How can a small helical protein hold on to a site where oily side chains lie among charged groups and exposed loop backbone? It has to cover the nonpolar patches without leaving polar atoms buried and unpaired. The target here is bacterial gluconokinase, and the binder is a 63-residue minibinder with three helices. All structures and binding outcomes below come from computed models of the complex, not from measurements.

Target sequence: MIVLVMGVSGAGKTTVGARLARELGWELVDADDFHPAANIEKMRAGKPLDDRDRAPWIAALAARIRQLLDEGRGAVIACSALKAAYRAQLLVDPARMRLVHLTGDPALIAARLSARKDHFMPPGLLSTQLAALEPPEDAIRADVGGTPEEIVAAVRRALGV

Starting binder: NPEEDAEFKREFLEEFAAWKKENGGASPKELLEAAQAIHEKLIKKYPGSEAAYELAKILYVDQ

In silico complex, binder last:
């Protein structure tokens, strides 16, 4: 089984995903590790990325997911995956994959972002991600209102693992 | 570079707050475009800032 953990910035994808993977003895795959060198160069130069720039990033992540499936390995994939088209490409085998959407009160997410000293998220940018989000219809919804331990426990119950 | 990170964050927050104050009622798309413009200017001033690189992921990847 492979689990895709999605959500906006500040929803806890890496924290919840890392804990879930650790509790299950599965690999954590962070989408941020798959940026092509050309995209890293653009981001460090303050240049915009478009869908053409993001396509090789999504393809590389999808290829890793397919490799893990072919090897019969469990994994947690942490990726914002706000667009339905990206999720469709990442869900390479829907029968062997599950989608978890970390979601909840935007005011709670915003408050957690402002309180974090290890993360730079300027006020007002959460609204841009919420506007870009195309909500999945069939995802496991995990409420971000609890501790990481509580959220992971609820996700494991919903997954039956 | 901790000093460049601190200066980047401070200037970004100041310019973005000033822009928001002068552009009340801005759409999420307009907010994003303004943040992207400010980021492009300031990353040239602070090329050693890791905070600027991490912000680029929010502005250009998490769309």
């Amino acid at each position: 089984m492979i689990v895709l953990v999605m959500g906006v910035s500040g929803a806890g994808k890496t924290t919840v995903g890392a804990r879930l993977a650790r509790e299950l003895g599965w690999e954590l795959v962070d989408a941020d590790d798959f940026h092509p060198a050309a995209n890293i160069e653009k981001m460090r130069a303050g240049k915009p990325l478009d869908d053409r720039d993001r396509a090789p990033w999504i393809a590389a992540l999808a290829a890793r997911i397919r490799q893990l499936l072919d090897e019969g390995r469990g994994a947690v994939i942490a990726c914002s995956a706000l667009k339905a088209a990206y999720r469709a490409q990442l869900l390479v085998d829907p029968a062997r994959m599950r989608l978890v959407h970390l979601t909840g009160d935007p005011a709670l997410i915003a408050a957690r972002l402002s309180a974090r000293k290890d993360h730079f998220m300027p006020p007002g940018l959460l609204s841009t991600q919420l506007a870009a989000l195309e909500p999945p219809e069939d995802a496991i919804r995990a409420d971000v209102g609890g501790t990481p331990e509580e959220i992971v426990a609820a996700v494991r119950r919903a997954l039956g693992v | 570079n901790p000093e460049e990170d601190a200066e980047f964050k401070r200037e970004f927050l100041e310019e973005f707050a000033a822009w928001k104050k002068e552009n009340g009622g801005a759409s999420p798309k307009e907010l994003l475009e303004a943040a992207q413009a400010i980021h492009e200017k300031l990353i040239k001033k602070y090329p050693g800032s890791e905070a600027a690189y991490e912000l680029a992921k929010i502005l250009y990847v998490d769309q």

Each trial changes the baseline, meaning the best design so far, and is compared with it. Every change is made in the binder.

## Trial 1: Positions 13, 51 and 61

Problem: What happens on changing Leu13 to Trp in helix 1, Ala51 to Gly in helix 3 and Val61 to Ala in the tail?

Solution: Predicted binding is greatly reduced, so the starting design remains the baseline. Val61 rests against the target's His35 and Trp57, which alanine hardly reaches. Trp13 trades leucine's contacts with target Phe120 and Pro122 for Pro123, whose backbone loses its hydrogen bond from binder Lys20. Poorer nonpolar coverage is a plausible cause, though no single change can be blamed.

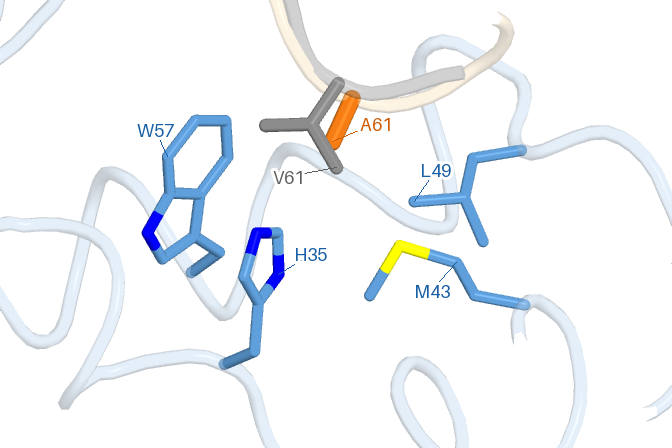
Val61 to Ala near target His35 and Trp57, with the old side chain gray, the new one orange and target residues blue. Only one of the repeated predictions is pictured each time, with dashes for its possible hydrogen bonds; the text follows the consensus of the predictions, so the two can differ.

## Trial 2: Position 43

Problem: How does the binder respond to trimming Ile43 to Ala in helix 2?

Solution: Predicted binding is improved, and Ala43 enters the baseline. Isoleucine presses on the target's Arg44 and Gly46, whereas alanine only brushes that stretch. Meanwhile, binder Ala51 settles against target Phe120. Removing bulk may let the helices seat more comfortably.

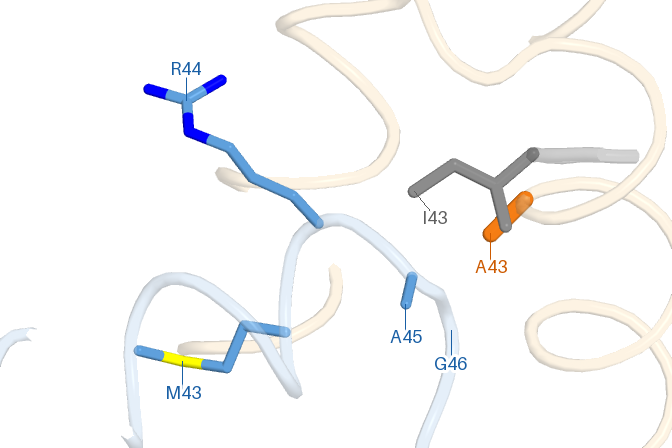
Ile43 to Ala beside target Arg44, Ala45 and Gly46.

## Trial 3: The last residue

Problem: What follows from changing Gln63 to Trp at the end of the tail?

Solution: Predicted binding is essentially unchanged, and Gln63 stays. Glutamine only grazes the target, while tryptophan lies against its Lys83 and makes a backbone-to-backbone hydrogen bond with its Leu82. However, binder Asp62 loses its hydrogen bond to target Ser80 and approaches the like charge of target Asp32. The gains and costs may cancel.

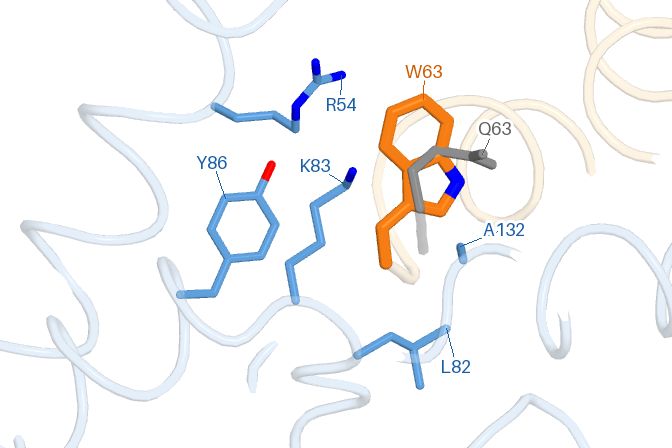
Gln63 to Trp near target Leu82, Lys83 and Ala132.

## Trial 4: Position 53

Problem: What is the effect of enlarging Tyr53 to Trp in helix 3?

Solution: The change is predicted to weaken binding and is dropped. Both rings lie against the target's Ile40, Met43 and Arg44, and binder Val61 even gains contact with that methionine. The contacts do not explain the loss.

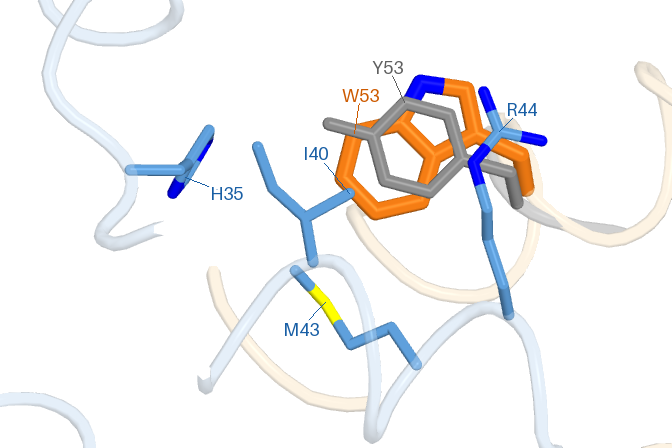
Tyr53 to Trp beside target Ile40, Met43 and Arg44.

## Trial 5: Position 62

Problem: How does changing Asp62 to Pro in the tail turn out?

Solution: It is computed to be strongly unfavorable, so Asp62 remains. Aspartate touches and hydrogen bonds to the target's Ser80, while proline merely skims its Tyr86 and Gln129. Proline has no polar side chain and restricts the backbone, and either property could contribute.

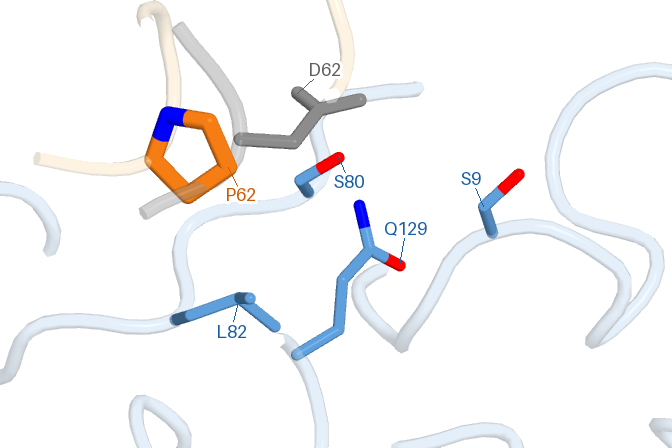
Asp62 to Pro near target Ser80, Leu82 and Gln129.

## Trial 6: Position 35

Problem: What comes of changing Ala35 to Leu in helix 2?

Solution: Predicted binding is reduced, and the baseline stands. Leucine reaches target Leu125, which alanine scarcely meets, and binder Leu31 and Ile58 also gain contacts. Yet helix 1 loses several: Leu13 with target Pro122, Phe16 with target Leu125, and the Lys20 hydrogen bond to target Pro123. Added bulk on one helix appears to displace its neighbor.

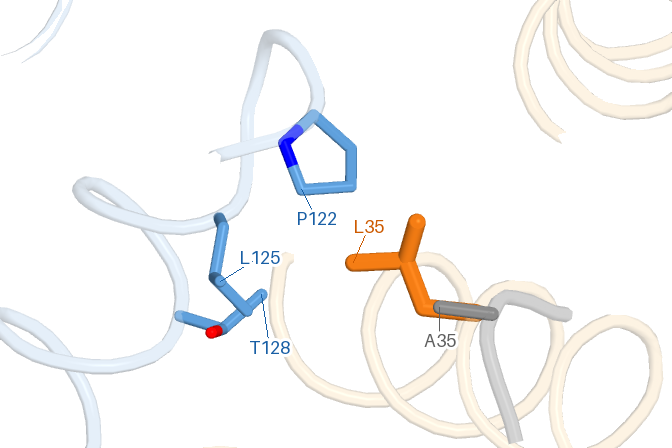
Ala35 to Leu near target Pro122, Leu125 and Thr128.

## Trial 7: Positions 20, 51 and 52

Problem: What if Lys20 to Tyr in helix 1 accompanies Ala51 to Trp and Ala52 to Leu in helix 3?

Solution: The set is predicted to weaken binding and is not kept. Trp51 adds target His119 to alanine's contact with Phe120, and Leu52 reaches target Arg44. But binder Leu55 loses Phe120, and Tyr20 gives up lysine's hydrogen bond to target Pro123 without finding a lasting partner. The new packing may not repay these losses.

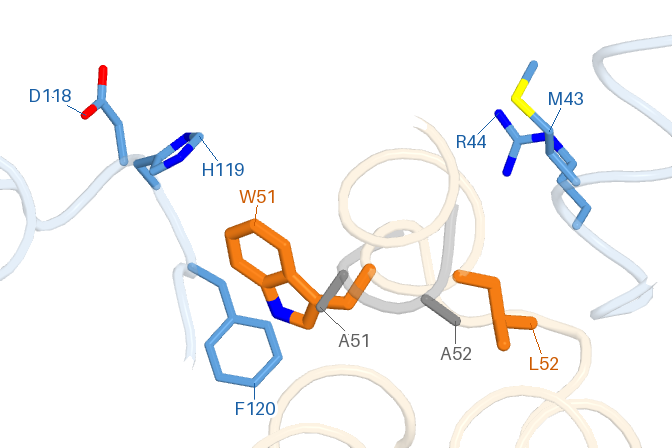
Ala51 to Trp and Ala52 to Leu near target Arg44, His119 and Phe120.

## Trial 8: Helices 2 and 3

Problem: How do Ala35 to Leu and Ala43 to Val in helix 2 combine with Ala51 to Gly and Leu55 to Phe in helix 3?

Solution: Predicted binding is sharply reduced, and none is carried forward. Gly51 loses alanine's contact with target Phe120, while Val43 stays at the fringe. Leu35 and Phe55 both reach target Leu125, but binder Phe16 and Leu59 lose it, and the Lys20 hydrogen bond disappears. Crowding around Leu125 is a possible cause, as is glycine's tendency to loosen a helix.

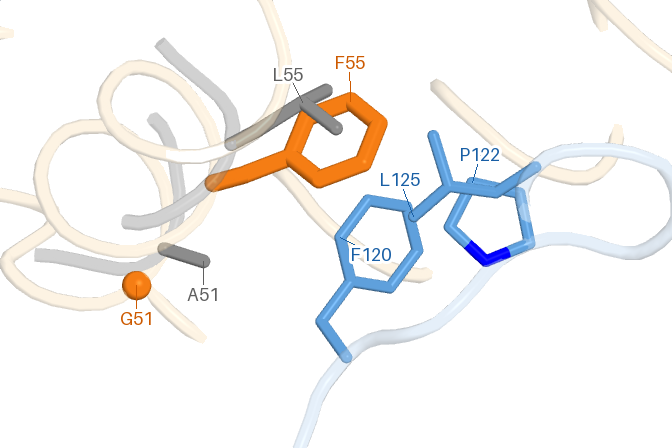
Leu55 to Phe and Ala51 to Gly beside target Phe120, Pro122 and Leu125.

## Trial 9: Positions 8, 9, 28 and 32

Problem: What results from Phe8 to Leu and Lys9 to Ile in helix 1, plus Pro28 to Leu and Leu32 to Phe in helix 2?

Solution: The combination is computed to be highly unfavorable and is discarded. In the baseline, Phe8 and Lys9 flank target Phe120, Pro28 meets target Ala131, and Leu32 meets target Thr128. The variant cannot be placed reliably on the target, so its contacts are unknown and no change can be singled out.

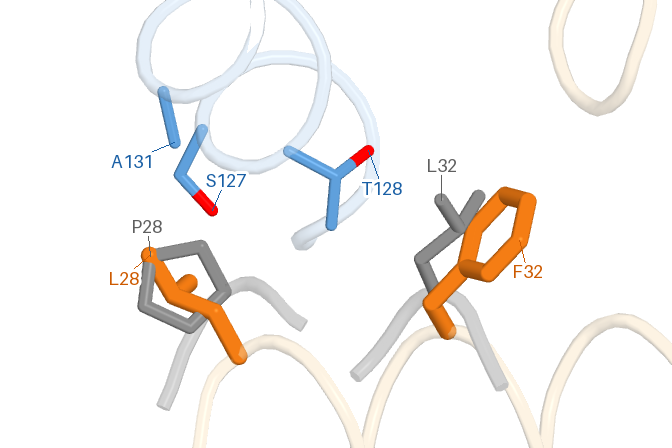
Pro28 to Leu and Leu32 to Phe with target Ser127, Thr128 and Ala131.

## Trial 10: Position 16

Problem: What does changing Phe16 to Lys do in helix 1?

Solution: It is predicted to weaken binding, so Phe16 stays. The ring covers target Leu125, whereas lysine lies along target Pro122 and hydrogen bonds to the Pro123 backbone. Binder Lys20 loses its own bond to that backbone, so the design seems to sacrifice nonpolar contact merely to swap donors.

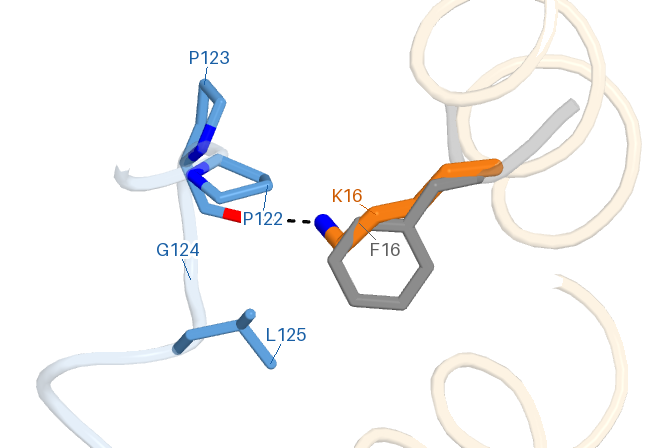
Phe16 to Lys near target Pro122, Pro123 and Leu125.

## Trial 11: Positions 9, 40, 46 and 60

Problem: How does the binder fare with Lys9 to Glu in helix 1, Glu40 to Phe in helix 2, Tyr46 to Phe in the following loop and Tyr60 to Leu in helix 3?

Solution: Predicted binding is improved, and all four join the baseline. Phe40 lies against the target's Gly46 and Lys47, in a loop that glutamate only grazes. Leu60 meets the same pair in place of target Pro48, keeping the contact with Leu49 and the backbone hydrogen bond to Arg54. Glu9 still touches target Phe120, although binder Ala51 no longer does, and position 46 still has no steady partner. Better coverage of the target loop may explain the gain, but no change is tested alone.

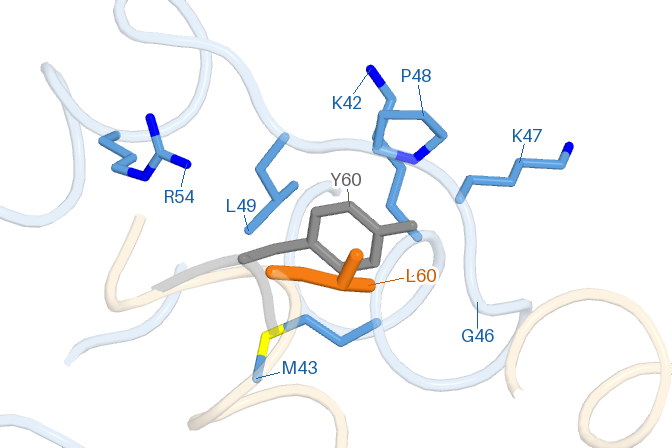
Tyr60 to Leu near target Gly46, Lys47, Pro48, Leu49 and Arg54.

## Trial 12: Helix 3 and the tail

Problem: What happens with Glu50 to Asp and Ile58 to Glu in helix 3, together with Val61 to Leu in the tail?

Solution: These changes are predicted to weaken binding greatly and are dropped. The shorter Asp50 loses the salt bridge to target Arg44. Leu61 keeps target His35 but loses Met43, Trp57 and the backbone hydrogen bond to Arg54. Glu58 hydrogen bonds to the target's Ser9, His119 and Gln129, yet puts a charge where isoleucine sits against Met121. Stripping water from that charge may cost more than the bonds return.

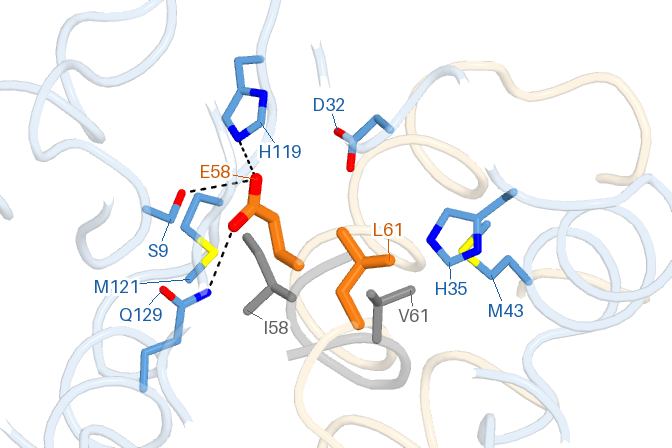
Ile58 to Glu and Val61 to Leu near target Ser9, His35, His119, Met121 and Gln129.

## Trial 13: Helices 1 and 3

Problem: What is the effect of Phe8 to Ile and Glu9 to Gln in helix 1, with Tyr53 to Phe and Ile58 to Met in helix 3?

Solution: Predicted binding is much reduced, and the baseline holds. Before the changes, Phe8 and Glu9 touch target Phe120, Tyr53 covers the target helix around Met43, and Ile58 fits among target Ser9, Met121 and Gln129. No dependable arrangement emerges for the variant, leaving the cause unresolved.

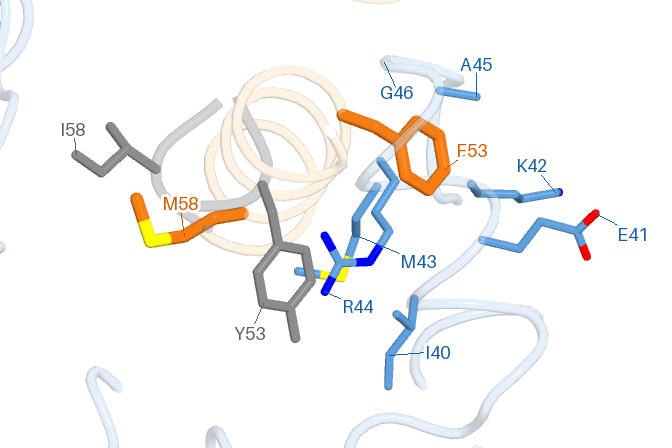
Ile58 to Met and Tyr53 to Phe, with the variant laid onto the baseline's pose, near target Ile40, Met43 and Arg44.

## Trial 14: Position 32

Problem: How does helix 2 take a change of Leu32 to Thr?

Solution: The change is computed to be strongly unfavorable, so Leu32 is retained. Leucine rests on target Thr128, which the shorter, more polar threonine hardly reaches. Binder Lys20 also loses its hydrogen bond to target Pro123, suggesting that this leucine helps position more than its own helix.

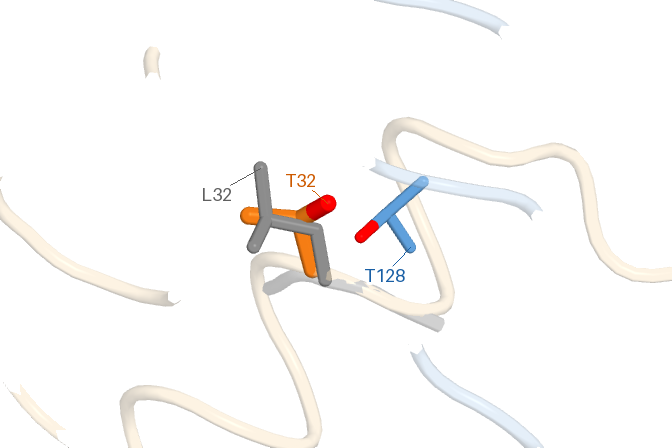
Leu32 to Thr beside target Thr128.

## Trial 15: Positions 43, 50, 57 and 62

Problem: What follows from Ala43 to Met in helix 2, Glu50 to Asp and Lys57 to Arg in helix 3, and Asp62 to Phe in the tail?

Solution: Predicted binding is severely reduced, and the set is discarded. In the baseline, Ala43 touches target Ala45, Glu50 and Lys57 form salt bridges with target Arg44 and Asp32, and Asp62 hydrogen bonds to target Ser80 and Gln129. Disturbing several polar anchors at once may be responsible, but the variant's placement is too uncertain to tell.

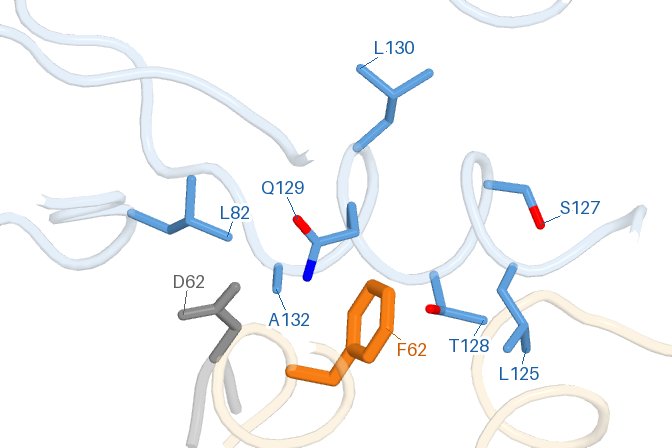
Asp62 to Phe, with the variant laid onto the baseline's pose, near target Leu82 and Gln129.

## Trial 16: Positions 12, 36 and 43

Problem: What comes of Phe12 to Met in helix 1, with Gln36 to Arg and Ala43 to Val in helix 2?

Solution: Together they are predicted to strengthen binding, and all are kept. Met12 preserves the contacts with target Phe120 and Pro122, Arg36 reaches target Pro48 where glutamine has no steady partner, and Val43 sits more loosely by target Ala45. Binder Ala35 gains target Leu125, and binder Leu60 shifts its packing from target Leu49 to Met43 and Pro48. This packing may outweigh the hydrogen bonds lost from Leu60 to target Arg54 and from Asp62 to target Ser80, though the credit cannot be divided.

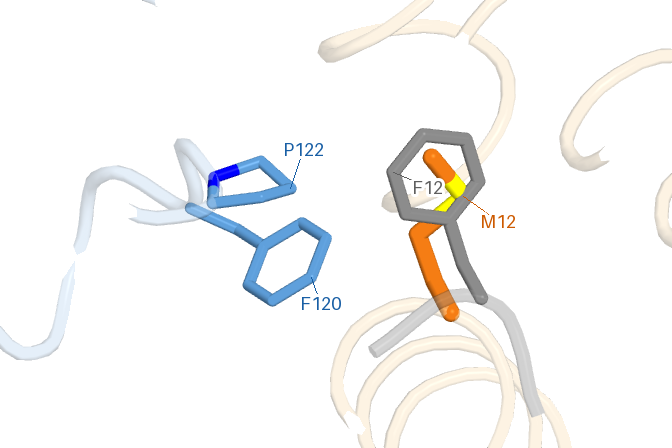
Phe12 to Met beside target Phe120 and Pro122.

## What the target favors

The best design comes from trial 16, with predicted binding greatly improved over the start and a confidently modelled interface. It carries Lys9 to Glu, Phe12 to Met, Gln36 to Arg, Glu40 to Phe, Ile43 to Val, Tyr46 to Phe and Tyr60 to Leu.

Final binder: NPEEDAEFEREMLEEFAAWKKENGGASPKELLEAARAIHFKLVKKFPGSEAAYELAKILLVDQ

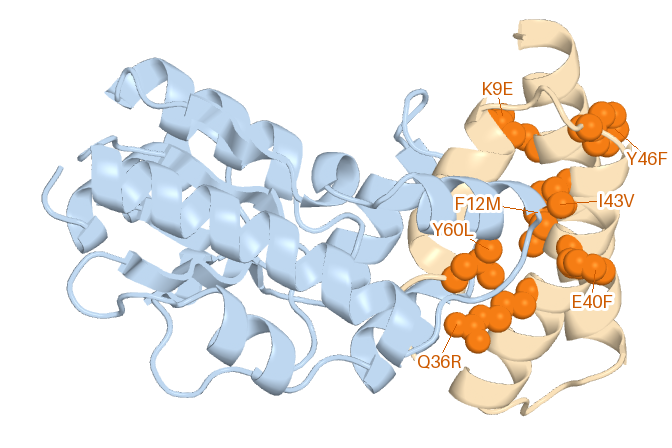
The final complex, with the target pale blue, the binder pale orange and side chains that differ from the start as orange spheres.

The predictions favor nonpolar side chains around the target's Phe120, Met121, Pro122 and Leu125, supplied by binder Phe8, Met12, Leu13, Phe16, Leu55, Ile58 and Leu59, with Leu32 reaching target Thr128. Across the site, they favor binder Tyr53 over tryptophan near target Met43, and designs in which Arg36, Phe40 and Leu60 cover the target's Gly46 to Pro48 while Val61 meets its His35 and Trp57.

The favored designs also keep polar partners: binder Glu50 for target Arg44, Lys57 for target Asp32, and Lys20 for the target's Pro123 backbone. Binder position 62 does better as aspartate than proline, although its Ser80 bond is absent from the final model, and position 43 accepts alanine or valine. The predictions discourage added bulk at binder position 35, polar replacements at 16 and 32, and new contacts that push established ones aside.